# Fitting a minibinder to pyrimidine dimer DNA glycosylase

An arginine stands on a helix of pyrimidine dimer DNA glycosylase, offering a binder two kinds of chemistry: a hydrocarbon stem to pack against and a positively charged tip that donates hydrogen bonds. Here a 77-residue minibinder is mutated against the site around it. Every structure and outcome below is computed, and none comes from a binding measurement.

Target sequence: MRIWDIPPEKMCRQHLLGEHRELHALWSIITNNKKAYAHHPETLRWKGKLKALYLRHEALVEEMSKRGYKHHTPLDPALATGVAVQNEFVTTYEEQVRILKERGCDCRV

Starting binder: PSDEDIDDAIHIAKIYVKLLESDPEFARLVRLMRRAIRAAERRDSRRVRRERDRVRREADRLGLDDKDDVLEILGQM

That arginine is the target's Arg21. In the starting model, the binder's first helix lays Tyr16, Leu19 and Leu20 against it, while helix 4 reaches the target's Met1 and Tyr37. Each variant is made from the incumbent, the best design so far.

(1) Leu19→Asp, in helix 1, is predicted to impair binding severely. The leucine nestles against the target's Arg21, His24 and Thr73, and without it the model cannot place the binder reliably. An acid near an arginine sounds attractive, but aspartate is probably too short and polar to replace that packing.

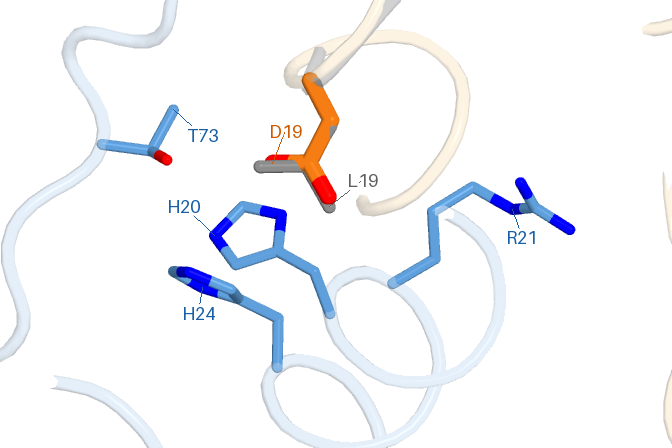
Leu19→Asp overlaid on the incumbent's pose, with the old side chain gray, the new one orange and target residues His20, Arg21, His24 and Thr73 blue. Each close-up shows one of several predicted models, with close polar atoms joined by dashes; the discussion ignores those that don't recur across predictions.

(2) Ile12→Met in helix 1 and Val70→Ile in helix 4 together impair predicted binding. Methionine keeps Ile12's contacts with the target's Ala25 and Ile29 but loses Tyr37, and position 70 stops brushing that same ring. A flexible chain may fill this spot less well than a branched one, though contacts also shift elsewhere.

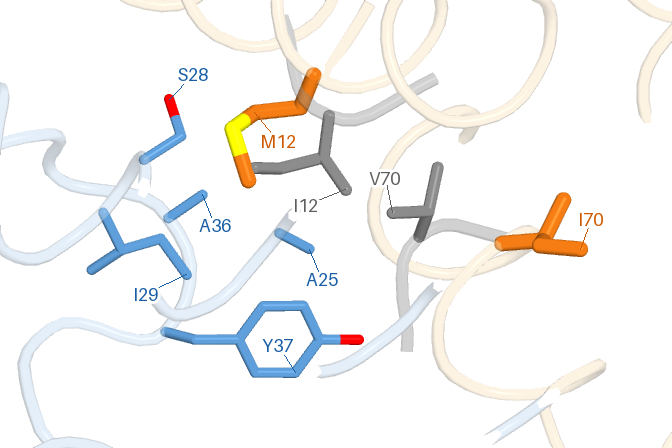
Ile12→Met and Val70→Ile beside target residues Ala25, Ile29 and Tyr37.

(3) With Glu4→Lys in helix 1 and Asp69→His in helix 4, predicted binding is greatly impaired. Lysine gives up Glu4's contact with the target's Lys35, plausibly through charge repulsion. Histidine trades Asp69's hydrogen bonds to the target's Met1 backbone and His40 for packing against Tyr37. Either loss could be responsible.

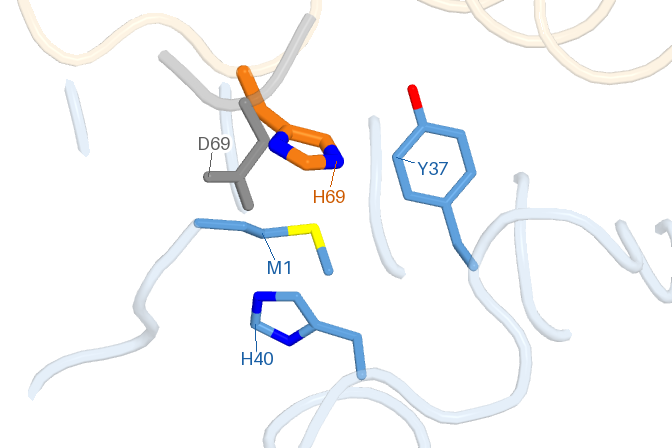
Asp69→His among target residues Met1, Tyr37 and His40.

(4) Glu4→Phe and Asp8→Phe in helix 1, plus Leu62→Met in a loop, are predicted to impair binding sharply. No dependable pose emerges. Both acids normally lie along the target's Lys34–Ala36 loop, where Asp8 hydrogen-bonds to the backbone, something a phenyl ring cannot do. Leu62 has no lasting target contact to lose.

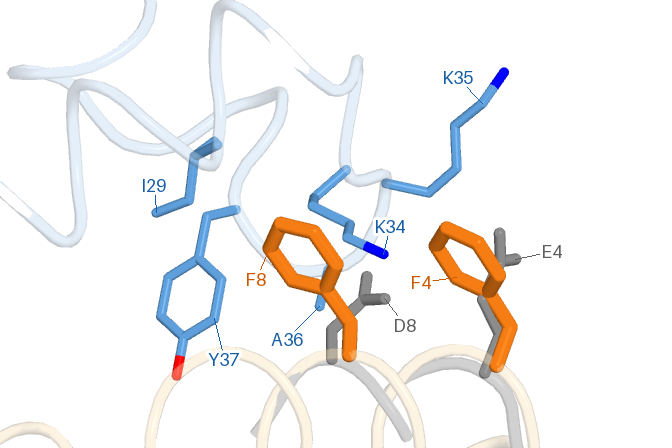
Asp8→Phe and Glu4→Phe overlaid on the incumbent's pose, near target residues Lys34, Lys35 and Ala36.

(5) Leu20→Arg, in helix 1, badly impairs modelled binding. Leucine rests against the target's Arg21, whereas the mutant finds no convincing placement. The likely cause is that a nonpolar partner for the arginine has become a second positive charge.

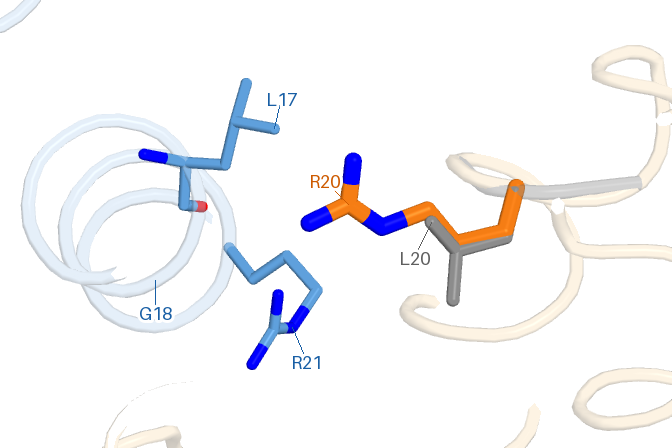
Leu20→Arg overlaid on the incumbent's pose, with target residues Leu17, Gly18 and Arg21.

(6) Combining Ile12→Arg and Ile15→Leu in helix 1 with the loop mutation Leu64→Ile is predicted to impair binding heavily. Ile12 normally meets the target's Ala25, Ile29 and Tyr37, Ile15 meets its His24, and Leu64 grazes its Gln14 and Arg21. The new pose is uncertain. Putting a charge on a hydrophobic patch is one suspect, but it is not tested alone.

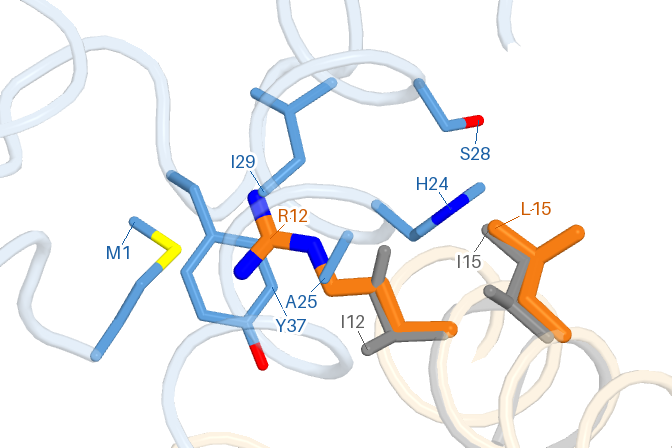
Ile12→Arg and Ile15→Leu overlaid on the incumbent's pose, facing target residues His24, Ala25, Ile29 and Tyr37.

(7) Asp8→Leu, Leu20→Phe and Leu64→Met greatly impair predicted binding, leaving no trustworthy pose. Leucine's side chain cannot reproduce Asp8's hydrogen bonds to the target backbone at Lys35 and Ala36. The other two mutations reshape the surface facing the target's Arg21 and may add to the damage.

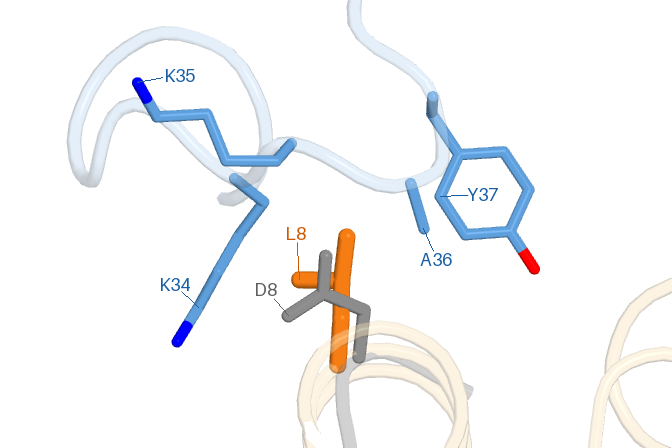
Asp8→Leu overlaid on the incumbent's pose, alongside target residues Lys34 to Tyr37.

(8) His11→Glu and Tyr16→Lys in helix 1, with Glu72→Arg in helix 4, leave predicted binding about the same, so the incumbent stays. Position 11 exchanges a hydrogen bond to the target's Ser28 for a salt bridge to its Lys34. Lys16 retains packing against the target's Arg21 and Ala25 and pairs with its Glu22, while Arg72 makes no stable contact. The new charge pairs may merely offset the losses, which include some packing by the binder's Glu4 and Ile12.

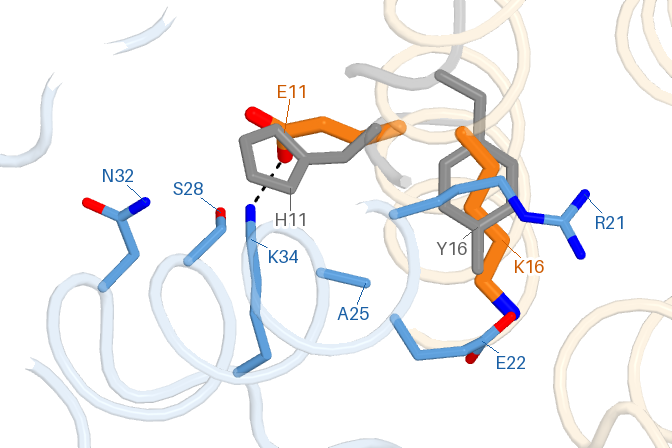
Tyr16→Lys and His11→Glu with target residues Arg21, Glu22, Ser28 and Lys34.

(9) Asp8→Trp, Tyr16→Val and the helix 4 mutation Lys67→Gln are predicted to impair binding severely. Glutamine removes a positive charge near the target's Arg2 and Arg103, yet the binder has no settled position. Any relief is presumably outweighed by losing Asp8's hydrogen bonds or Tyr16's reach across the target's Arg21 and Ala25.

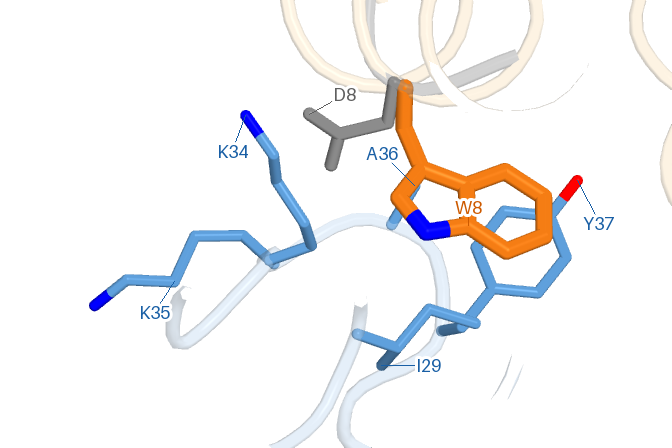
Asp8→Trp overlaid on the incumbent's pose, near target residues Ile29 and Lys34 to Tyr37.

(10) Glu4→Asp with Leu20→Phe impairs modelled binding. The shorter acid no longer holds its contact with the target's Lys35, while phenylalanine still leans on the target's Arg21. Lost reach could explain the result, as could a poorer fit for the ring.

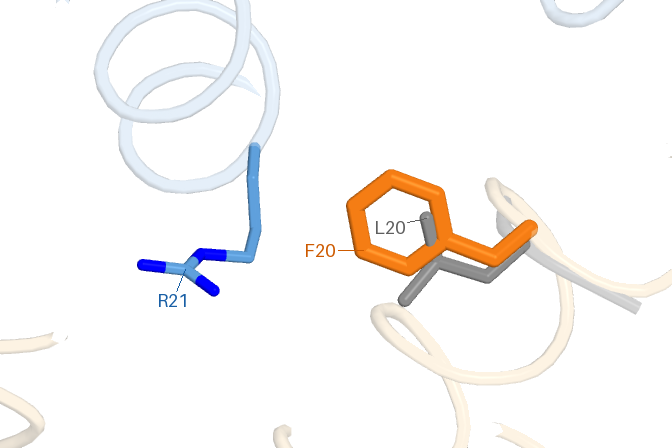
Leu20→Phe next to the target's Arg21.

(11) For Ile12→Val, Ile15→Thr and Leu64→His, the prediction is greatly impaired binding, with no reliable pose. Both helix mutations shrink side chains that cover the target's surface from His24 to Ile29, probably loosening the packing. The histidine's share is unclear, since Leu64 makes only glancing contact.

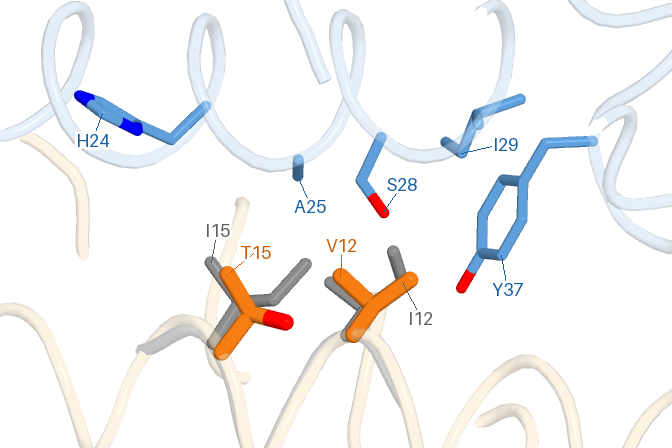
Ile12→Val and Ile15→Thr overlaid on the incumbent's pose, opposite target residues His24, Ala25, Ile29 and Tyr37.

(12) His11→Arg is predicted to impair binding sharply. Histidine hydrogen-bonds to the target's Ser28 and lies against its Lys34, but the arginine variant cannot be placed with confidence. Repulsion from that lysine would fit both this result and the tolerance of glutamate in variant 8.

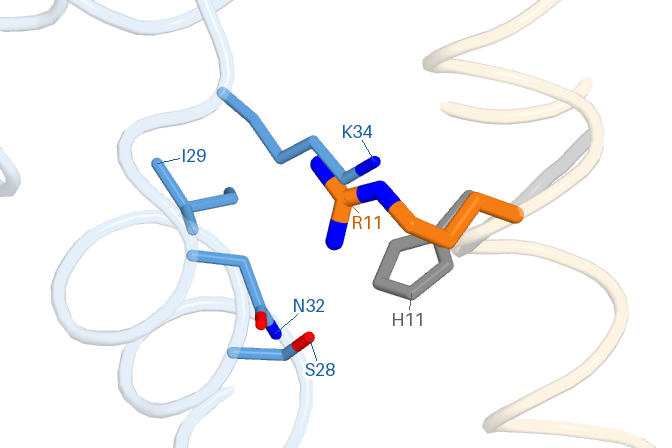
His11→Arg overlaid on the incumbent's pose, with target residues Ser28, Asn32 and Lys34.

(13) Gly63→Pro, in the loop before helix 4, is predicted to improve binding and gives a new incumbent. Glycine only skims the target's Gln14, whereas proline's ring packs against it and may also stiffen the loop. Elsewhere, Asp8 gains a salt bridge to the target's Lys34 but loses hold of Ala36. The binder's Asp66 now pairs with the target's Arg21, although it also sits close to the like-charged Glu22.

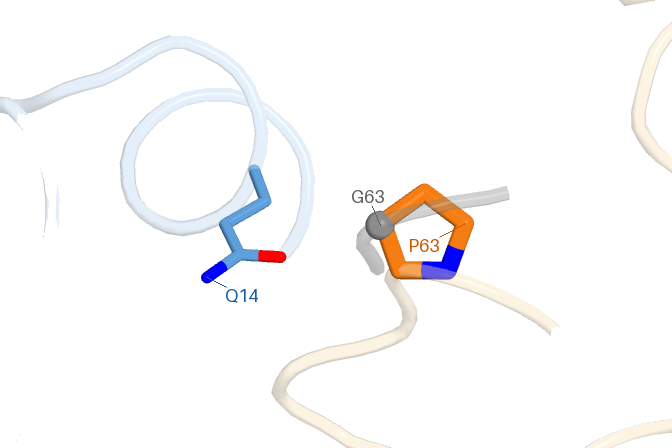
Gly63→Pro beside the target's Gln14.

(14) The loop mutations Ser22→Gln and Asp66→Asn, together with Asp69→Ser, improve predicted binding and are carried forward. Both aspartates in the incumbent sit near the target's Glu22, so neutral replacements plausibly ease repulsion. Asn66 holds the target's Arg21 by a hydrogen bond in place of the salt bridge. Ser69 keeps the bond to the target's Met1 backbone and adds one to Glu22. The binder's Gln22 only brushes the target's His72 and Thr73, though no mutation's share is isolated.

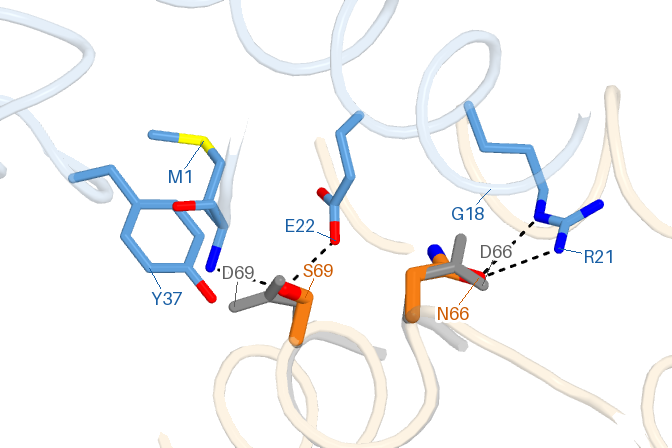
Asp69→Ser and Asp66→Asn among target residues Met1, Arg21, Glu22 and Tyr37.

(15) Gln22→Asp and Leu64→Phe, both in loops, are predicted to improve binding, and this variant becomes the incumbent. Their own contacts explain little: Asp22 has no steady partner, and Phe64 just grazes the target's Gln14 and Arg21. The benefit may be indirect, because the binder's Asn66 gains hydrogen bonds to the target's Gly18 backbone and Glu22.

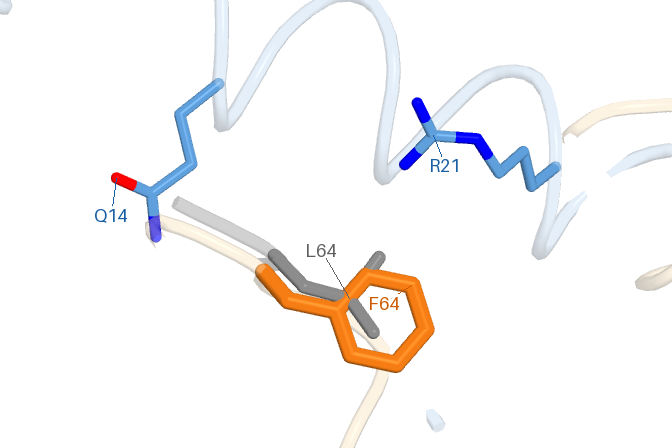
Leu64→Phe near target residues Gln14 and Arg21.

(16) Leu20→Met with the loop mutations Asp23→Asn and Asn66→Ile severely impairs predicted binding. Methionine still rests on the target's Arg21, but neutralizing Asp23 breaks a salt bridge to the target's Arg13. Isoleucine forfeits all of Asn66's hydrogen bonds, and neighbouring Asp65 lets go of the target's His15. These polar losses together probably explain the decline.

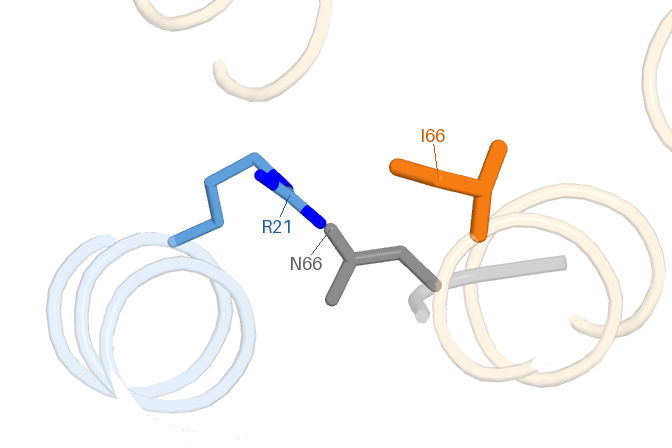
Asn66→Ile beside the target's Arg21, with the incumbent overlaid on the new pose.

The best design overall is variant 15, which carries Ser22→Asp, Gly63→Pro, Leu64→Phe, Asp66→Asn and Asp69→Ser. Its predicted binding is greatly improved over the start, and its interface is modelled with confidence.

Final binder: PSDEDIDDAIHIAKIYVKLLEDDPEFARLVRLMRRAIRAAERRDSRRVRRERDRVRREADRLPFDNKDSVLEILGQM

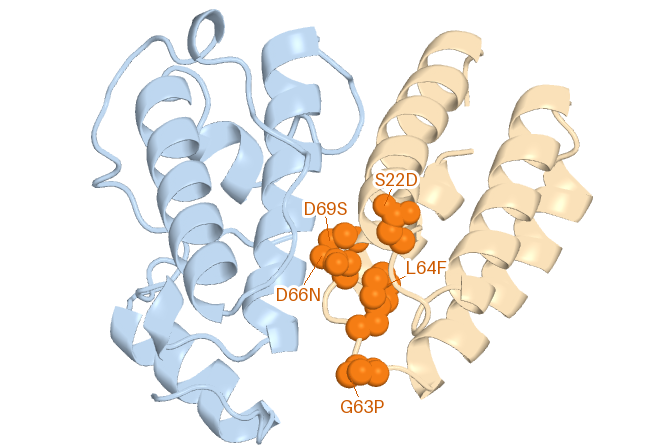
The final complex, with the target pale blue, the binder pale orange and side chains that differ from the start as orange spheres.

What does this target want? Along binder helix 1, the predictions favor branched hydrophobic side chains: Ile12 against the target's Ile29, Ile15 against its His24 and Ala25, and Leu19 and Leu20 against its Arg21. Tyr16 adds a long side chain whose polar tip reaches the target's Glu22. Around this core they favor acids facing basic residues, with binder Glu4 and Asp8 at the target's Lys35 and Lys34, Asp23 and Glu25 at its Arg13, and Asp65 at its Arg103.

Around the start of helix 4, the predictions favor proline at binder position 63 and compact, neutral hydrogen-bonders at 66 and 69, beside the target's Glu22. The latter two, like Phe64, are supported only in combination with other mutations. The clearest things to avoid are aspartate at binder position 19 and arginine at 11 or 20. Combined variants also argue against shrinking the isoleucines at 12 and 15, and against hydrophobic replacements for the hydrogen-bonding residues at 8 and 66.